# Substitutions in a minibinder for an ankyrin repeat protein

The target is an ankyrin repeat domain-containing protein from Bacteroidota, possibly a single domain of it.

Target sequence: MPDYNDILYAAETHAVDEIKAYFNKGGSPNEVHDGMPVFTMMVEMYARGPRFKECVQAFIDAGLDYEYKALLAVFAHDEEMLKQALTIDPSAVNKTYSLYNNTYTPLTGGTLMHFCAEYNSLACAKILLQHGADVNAKAAYDDHGFGGHTPIFHTVNQNGNSSVDMLHFLLQNGTDLFYTVKGLIWGRGYEWETFIPSVNPISYAMMGSLPQFHRKEQTIMEVVSLLIKHAYGIDYVPMNVPNAYLKRDKMYYI

Starting binder sequence: MSKKKKRVLNLAILLIDEIPDLAEEIIKFLSEALGNVDNDDDYDDVFEKLLERFGPFGFFFFFRR

In silico complex, binder last:
Amino acid sequence: MPDYNDILYAAETHAVDEIKAYFNKGGSPNEVHDGMPVFTMMVEMYARGPRFKECVQAFIDAGLDYEYKALLAVFAHDEEMLKQALTIDPSAVNKTYSLYNNTYTPLTGGTLMHFCAEYNSLACAKILLQHGADVNAKAAYDDHGFGGHTPIFHTVNQNGNSSVDMLHFLLQNGTDLFYTVKGLIWGRGYEWETFIPSVNPISYAMMGSLPQFHRKEQTIMEVVSLLIKHAYGIDYVPMNVPNAYLKRDKMYYI
Amino acid sequence: MSKKKKRVLNLAILLIDEIPDLAEEIIKFLSEALGNVDNDDDYDDVFEKLLERFGPFGFFFFFRR
């Protein structure tokens, strides 16, 4: 029987071939560690690399049991799975999900469109829109009224502009760039918990020059310029990012 | 190759995939750290240092509570 640590180590590093090898040796995709399925642990990590969807597919191919079939389709970028899930349960188009995850932009109470924005699942987003998904759906609010952000917030400050396809899709389909949230909480419940006050998608795009993000200033400026053009019709390219003076090494724990 | 060394190399691959603009820096850091490994337990220290230097917050909260 395969060593349980092998699947944990493979999943935490998106080692697709090692995940497949674990299952081929008789390991189960439905294994639980400390009361949580390994699959759930993997999707709750903040890792958005290009191999993520292949890791998800490896679990699916091995017989993963996952309650939320439409959400699973979004993680796998699987159009057919999503269509089948929406045929079985049309109300899933606007269903909200309360999953624990370590994202910066919270996914608590997010719709499938929020997850598409976070994971750049463009093909699924197009299907959702055809089924009446709201591109301006609001995620959950906490007891202070923080949260309530829309899908585009998940696209505007990612490393490497990883959700650029979804950013353009949302801009082309009626996203509200003037909608302002009271605030967002990064890392709620952890020592790095960070309050982001009063942002709309444009001001939120300027965030994320923290050392741990590794966003290039050029990427930030390009996203902000795109948003200003869509919101105001103005051709303006920022010359500087407000957070550019923060040294990466000094910001790990502030 | 030991399992602990493989885990370190797999983390480096994940980080390079996440932040490809830092690939040369990650490889340089890893090469120097591996050059100082004396025993298998040292690979756990290399893993933690690699995460601290290059990993976004949240990469290991779930696995390291």
């Amino acid at each position: 029987m395969p060593d349980y640590n092998d699947i944990l180590y493979a999943a935490e590093t998106h080692a697709v071939d090692e995940i497949k090898a674990y299952f081929n040796k008789g390991g189960s995709p439905n294994e639980v560690h400390d009361g949580m399925p390994v699959f759930t642990m993997m999707v709750e990590m903040y890792a958005r690399g290009p191999r993520f969807k292949e890791c998800v597919q490896a679990f699916i191919d091995a017989g993963l049991d996952y309650e939320y079939k439409a959400l699973l389709a979004v993680f796998a970028h699987d159009e057919e799975m999503l269509k089948q899930a929406l045929t079985i349960d049309p109300s899933a188009v606007n269903k909200t999900y309360s999953l624990y995850n370590n994202t910066y932009t919270p996914l608590t109470g997010g719709t499938l469109m929020h997850f598409c924005a976070e994971y750049n699942s463009l093909a699924c987003a197009k299907i959702l829109l055809q089924h009446g998904a709201d591109v301006n759906a609001k995620a959950a609010y906490d007891d202070h009224g923080f949260g309530g952000h829309t899908p585009i917030f998940h696209t505007v400050n990612q490393n490497g502009n990883s959700s650029v396809d979804m950013l353009h899709f949302l801009l082309q389909n009626g996203t509200d760039l003037f909608y302002t949230v009271k605030g967002l909480i990064w890392g709620r419940g952890y020592e790095w918990e960070t309050f982001i006050p009063s942002v709309n998608p444009i001001s939120y795009a300027m965030m994320g020059s923290l050392p741990q993000f590794h966003r290039k200033e050029q990427t930030i400026m390009e996203v902000v310029s795109l948003l200003i053009k869509h919101a105001y019709g103005i051709d303006y390219v920022p010359m500087n990012v407000p957070n550019a003076y923060l040294k990466r090494d000094k910001m790990y724990y502030i | 190759m030991s399992k602990k060394k493989k885990r370190v190399l797999n983390l480096a691959i994940l980080l390079i995939d996440e932040i490809p603009d830092l690939a040369e820096e990650i490889i340089k850091f890893l090469s120097e750290a591996l050059g100082n490994v004396d025993n298998d337990d040292d690979y756990d220290d290399v893993f933690e240092k690699l995460l601290e230097r290059f990993g976004p917050f949240g990469f290991f909260f779930f696995f390291r509570r």

All structures and effects described here come from computation, not from experiment.

## Variant 1

Q: True or false: with glutamate in place of Asp17, in helix 1, the binder no longer binds as well as the starting design.

A: False; it is predicted to bind better. Aspartate rests against the target's Pro50. Glutamate, one carbon longer, also reaches the target's Arg51, packing against it and forming a salt bridge. That reach probably outweighs a lost hydrogen bond between the binder's Gly58 backbone and the target's Asn102. This variant becomes the running best.

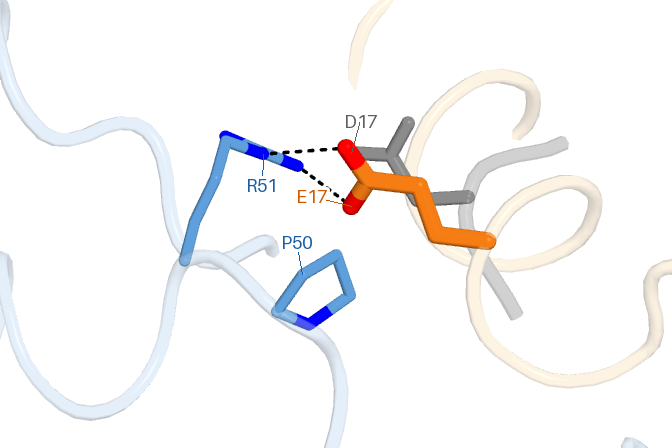
Glutamate (orange) in place of Asp17 (gray), with the target's Pro50 and Arg51 in blue. Throughout, dashed lines are the polar contacts of just the one model drawn; the discussion ignores those that don't recur across predictions.

## Variant 2

Q: Can you tell whether asparagine in place of Phe62, in helix 4, damages the interface?

A: It seems not; predicted binding holds. Phenylalanine lies against the target's Glu12 and Met45, while the smaller, polar asparagine only grazes the target's Met45 and Asn102. The ring appears dispensable, perhaps helped by new packing between the binder's Ile19 and the target's Asn159. With no gain, Phe62 stays.

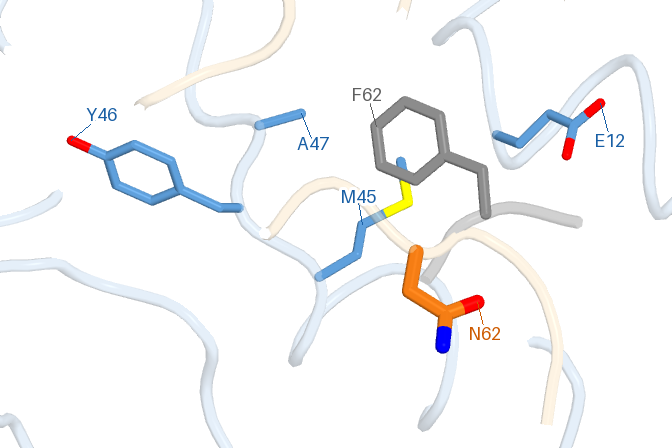
Asparagine in place of Phe62, with the target's Glu12, Met45, Tyr46 and Ala47.

## Variant 3

Q: Say whether phenylalanine in place of Arg7, in helix 1, hurts or helps binding.

A: Neither, by prediction. Both side chains pack against the target's Tyr9. Phenylalanine gives up arginine's salt bridge with the target's Glu12 but reaches its Thr13, and the binder's Phe60 meets the target's Met45. Added packing seems to balance the lost charge pair. Arg7 is retained.

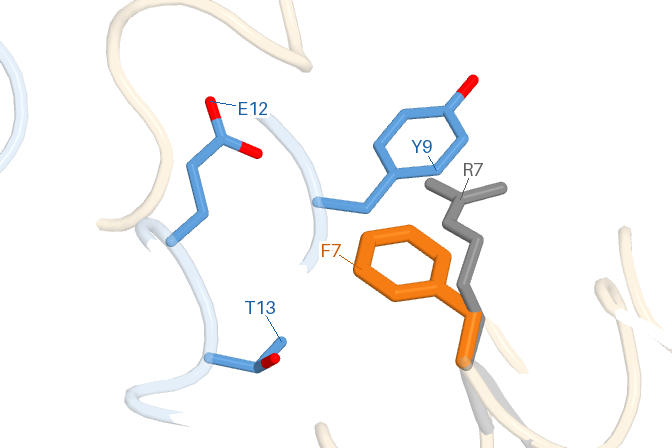
Phenylalanine in place of Arg7, with the target's Tyr9, Glu12 and Thr13.

## Variant 4

Q: What does leucine in place of Glu17 do to binding?

A: Nothing notable; modelled binding holds steady. Leucine covers the target's Pro50 and Arg51 without a salt bridge. The binder shifts, trading several contacts and pairing its Asp21 with the target's Lys216. Reaching Arg51 may therefore matter as much as matching its charge, though the shift clouds the comparison. Glu17 stays.

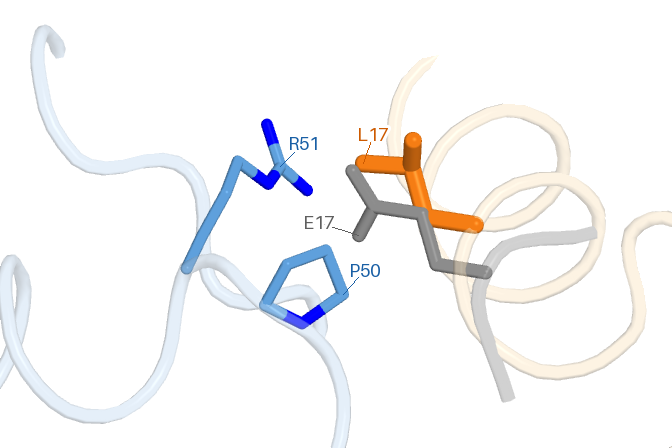
Leucine in place of Glu17, with the target's Pro50 and Arg51.

## Variant 5

Q: Should the variant with aspartate in place of Ile13, in helix 1, be considered a downgrade from the running best?

A: Yes, a predicted downgrade. Either residue only brushes the target's Arg51, so the new charge finds no salt bridge, and the binder's Glu18 loses a backbone hydrogen bond to the target's Asn159. These contacts explain little; aspartate's poor fit in helices may contribute. The substitution is dropped.

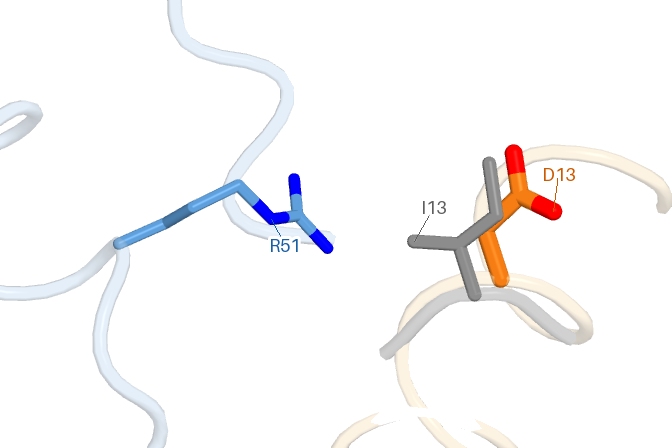
Aspartate in place of Ile13, with the target's Arg51.

## Variant 6

Q: True or false: with methionine in place of Ile19, in the loop after helix 1, the binder binds less well than the running best.

A: False; it is expected to bind about as well. Flexible methionine keeps isoleucine's contact with the target's His214 and extends to its Asn159. Meanwhile the binder's Phe54 loses its backbone hydrogen bond to His214, which may cancel the gain. Ile19 remains.

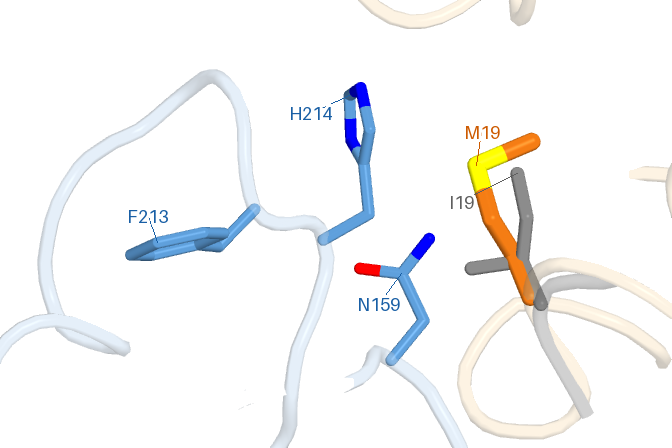
Methionine in place of Ile19, with the target's Asn159, Phe213 and His214.

## Variant 7

Q: Would you be able to tell me whether arginine in place of Glu17 damages the interface?

A: Yes, predicted binding suffers. Arginine still lies against the target's Pro50 and Arg51, but the salt bridge gives way to neighboring positive charges. The binder moves, and its contacts with the target's Asn159, Gly160 and Lys216 backbone break as others form. Since neutral leucine is tolerated, repulsion is the likely cause. Glu17 is kept.

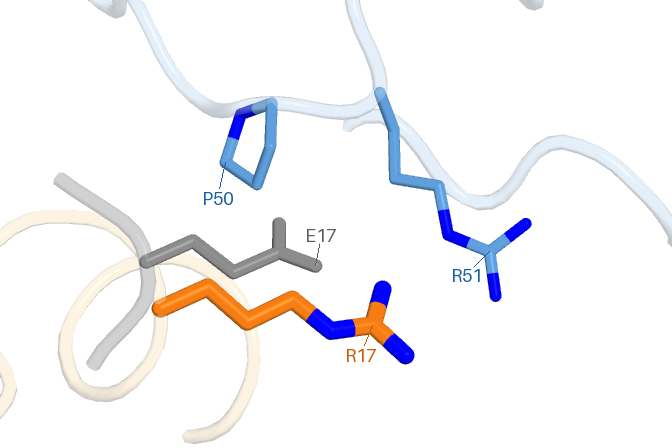
Arginine in place of Glu17, with the target's Pro50 and Arg51.

## Variant 8

Q: Say whether methionine in place of the binder's Glu18, in helix 1, hurts or helps binding.

A: It helps, in the prediction. Glutamate packs against the target's Tyr46 and Ala47 and hydrogen-bonds to the backbone of its Arg48 and Gly49, with a further backbone bond to Asn159. Methionine keeps only the Ala47 contact. Elsewhere, the binder's Phe62 gains the target's Met36, while its Leu14 leaves Ala47.

The contacts alone do not explain the improvement. Possibly, stripping water from a charged group costs more here than its hydrogen bonds repay. Met18 joins Glu17 in the running best.

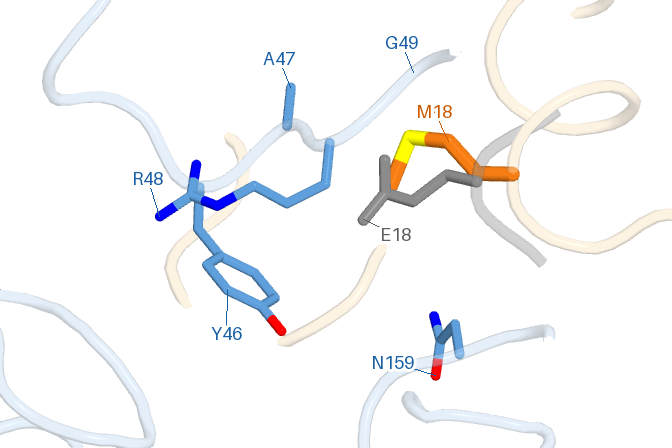
Methionine in place of Glu18, with the target's Tyr46, Ala47, Arg48, Gly49 and Asn159.

## Variant 9

Q: What does leucine in place of Phe59, in helix 4, do to binding?

A: It strengthens predicted binding. Phenylalanine sits on the target's Tyr46 and Ala47, whereas leucine sits on Met45 and Tyr46. The binder's Gly58 gains a backbone-to-backbone hydrogen bond with Tyr46, and its Met18 and Phe61 reach the target's Gly49 and Glu191, respectively, although Phe62 lets go of the target's Met36. The smaller hydrophobic side chain probably lets the binder settle closer against this loop. Leu59 is carried forward.

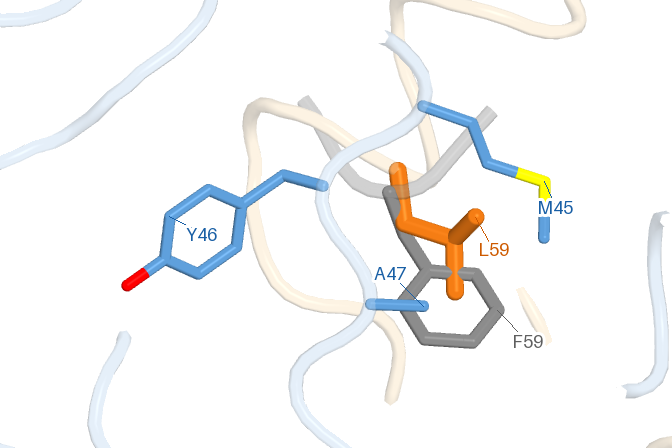
Leucine in place of Phe59, with the target's Met45, Tyr46 and Ala47.

## Variant 10

Q: We would like to know whether valine in place of Glu25, in helix 2, is a downgrade from the running best.

A: Yes, and a large one by prediction. Neither residue touches the target consistently, yet the binder shifts, and its Met18, Gly58 and Phe61 lose contacts with the target's Gly49, Asn102 and Glu191, respectively. The effect looks indirect: branched valine may unsettle the helix, or the negative charge may matter. Glu25 stays.

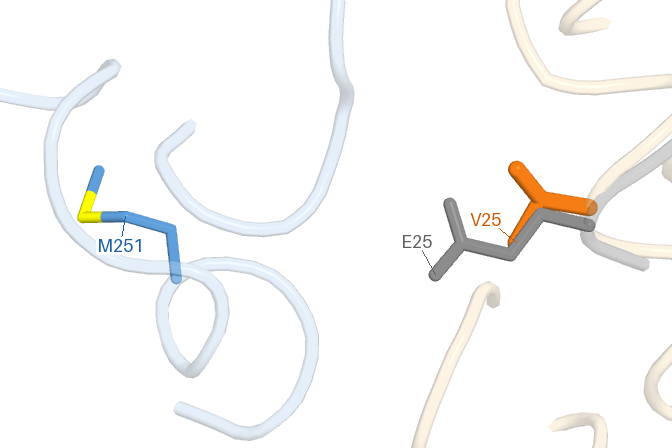
Valine in place of Glu25, with the target's Met251.

## Variant 11

Q: True or false: with serine in place of Asp21, in the loop after helix 1, the binder no longer matches the running best.

A: False; computed binding is about the same. Aspartate packs against the target's Lys216 and hydrogen-bonds to its backbone and to Thr219. Shorter serine merely skims the target's His214 and Lys216, suggesting that those bonds add little beyond what water would supply. Asp21 is retained.

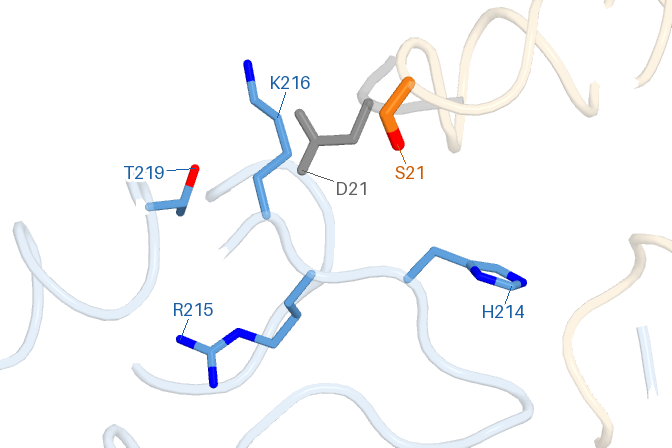
Serine in place of Asp21, with the target's His214, Arg215, Lys216 and Thr219.

## Variant 12

Q: Can you tell whether leucine in place of Phe47, in helix 3, damages the interface?

A: It does; predicted binding suffers badly. Phenylalanine has only glancing contact with the target's Glu12 and Thr13, and leucine with its Tyr9. The binder repositions, bringing its Phe60 and Phe61 onto Glu12, while its Arg7 loses the salt bridge there and its Met18 leaves the target's Arg48 and Gly49. The ring may brace the binder's own fold. Phe47 stays.

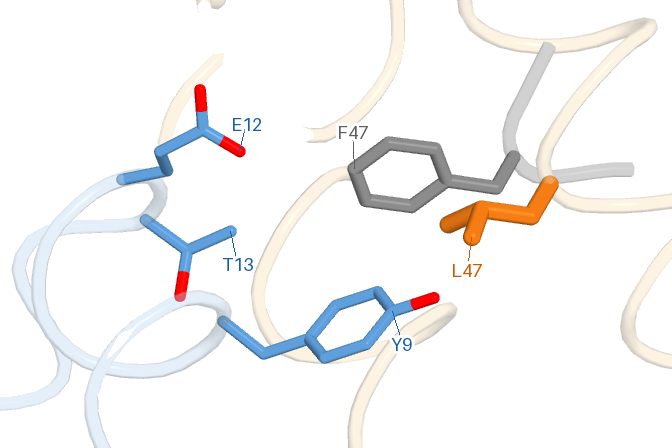
Leucine in place of Phe47, with the target's Tyr9, Glu12 and Thr13.

## Variant 13

Q: Say whether lysine in place of Glu25 hurts or helps binding.

A: It is predicted to hurt, though less than valine. Again there is no lasting target contact, but the binder's Gly58 loses hydrogen bonds to the target's Tyr46 and Asn102, and its Met18 leaves the target's Gly49. Lysine suits helices, so helix preference alone cannot explain both results. Both substitutions remove a negative charge, which may be useful. Glu25 remains.

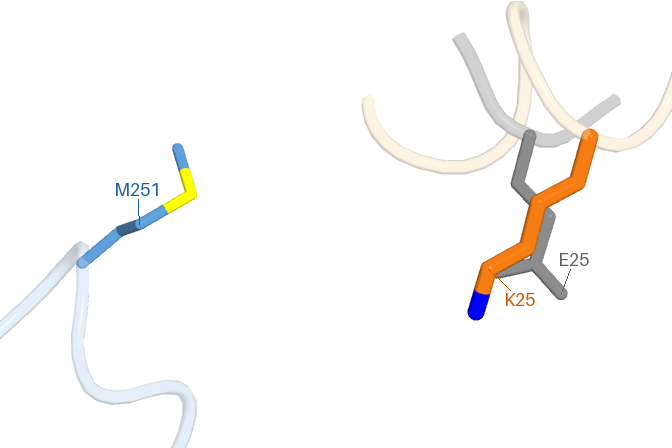
Lysine in place of Glu25, with the target's Met251.

## Variant 14

Q: What does phenylalanine in place of Leu14, in helix 1, do to binding?

A: It weakens modelled binding. Leucine fits against the target's Thr13 and His14. Phenylalanine adds the target's Ala47, but the binder shifts: its Arg7 switches salt bridges from the target's Glu12 to Asp6, and its Asn10 loses the target's Thr13 and Glu18. Despite some new contacts, the ring seems too bulky to leave helix 1 well seated. Leu14 is kept.

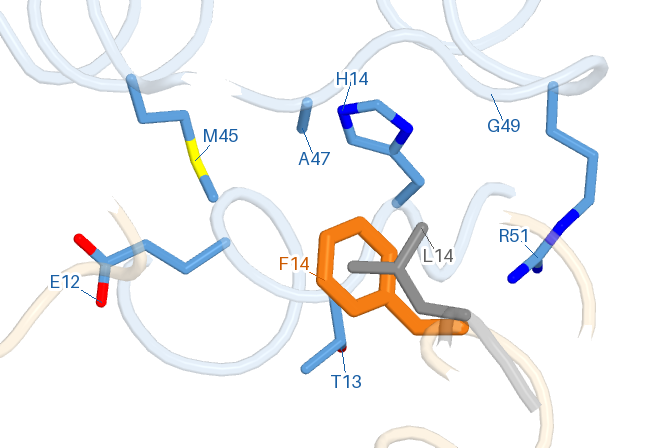
Phenylalanine in place of Leu14, with the target's Glu12, Thr13, His14, Met45, Ala47, Gly49 and Arg51.

## Variant 15

Q: Should the variant with asparagine in place of Phe54, in helix 3, be considered a downgrade?

A: Yes, a large predicted downgrade. Phenylalanine lightly touches the target's His214, and asparagine makes no persistent contact. The binder moves, and its Glu17, Pro56 and Phe57 lose contacts with the target's Arg51, Tyr46 and Tyr104, respectively. The ring probably supports the neighboring loop from within the binder. The substitution is discarded.

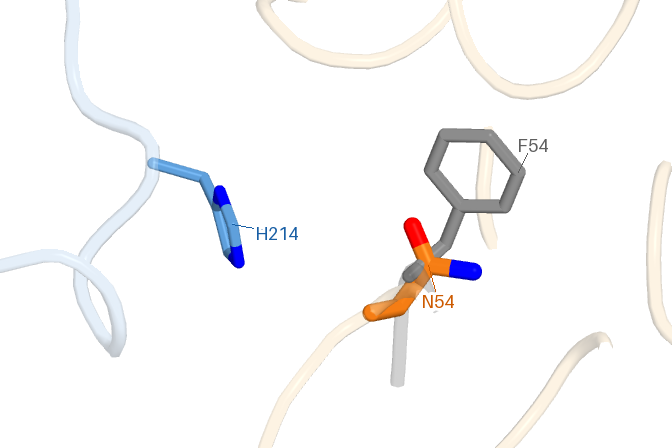
Asparagine in place of Phe54, with the target's His214.

## What the target wants from a binder

The best design overall is variant 9, combining Glu17, Met18 and Leu59. It is predicted to bind far better than the start, with a confidently modelled interface.

Final binder sequence: MSKKKKRVLNLAILLIEMIPDLAEEIIKFLSEALGNVDNDDDYDDVFEKLLERFGPFGLFFFFRR

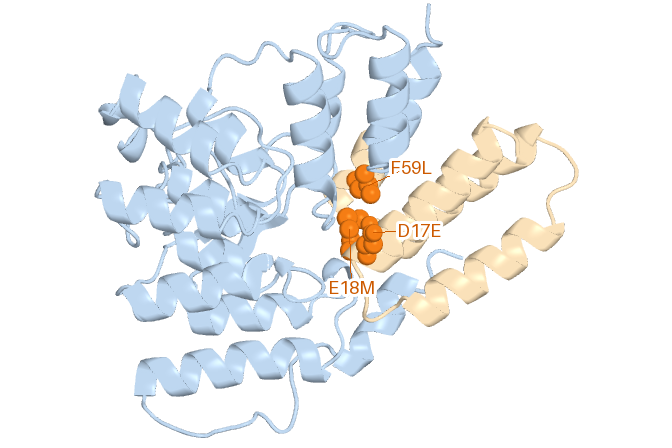
The final complex, with the target pale blue, the binder pale orange and the substituted side chains as orange spheres.

The predictions favor a close fit around the target's loop from Met45 to Pro50 and the adjoining Arg51. Binder position 17 does best with an acidic or neutral side chain that reaches Arg51. Methionine suits position 18, over the target's Ala47 to Gly49, and leucine beats phenylalanine at both 14 and 59.

The binder's Pro56, Phe57 and Gly58 engage the target's Tyr46, Asn102, Tyr104 and Trp192, and its Asn10 holds the target's Thr13 and Glu18, though none of these binder positions is varied. Positions 7, 19, 21 and 62 each tolerate the one alternative tried.

The predictions argue against positive charge at binder position 17, aspartate at 13, and valine or lysine at 25. They also favor keeping the binder's Phe47 and Phe54, which hardly meet the target but may hold the binding surface in shape.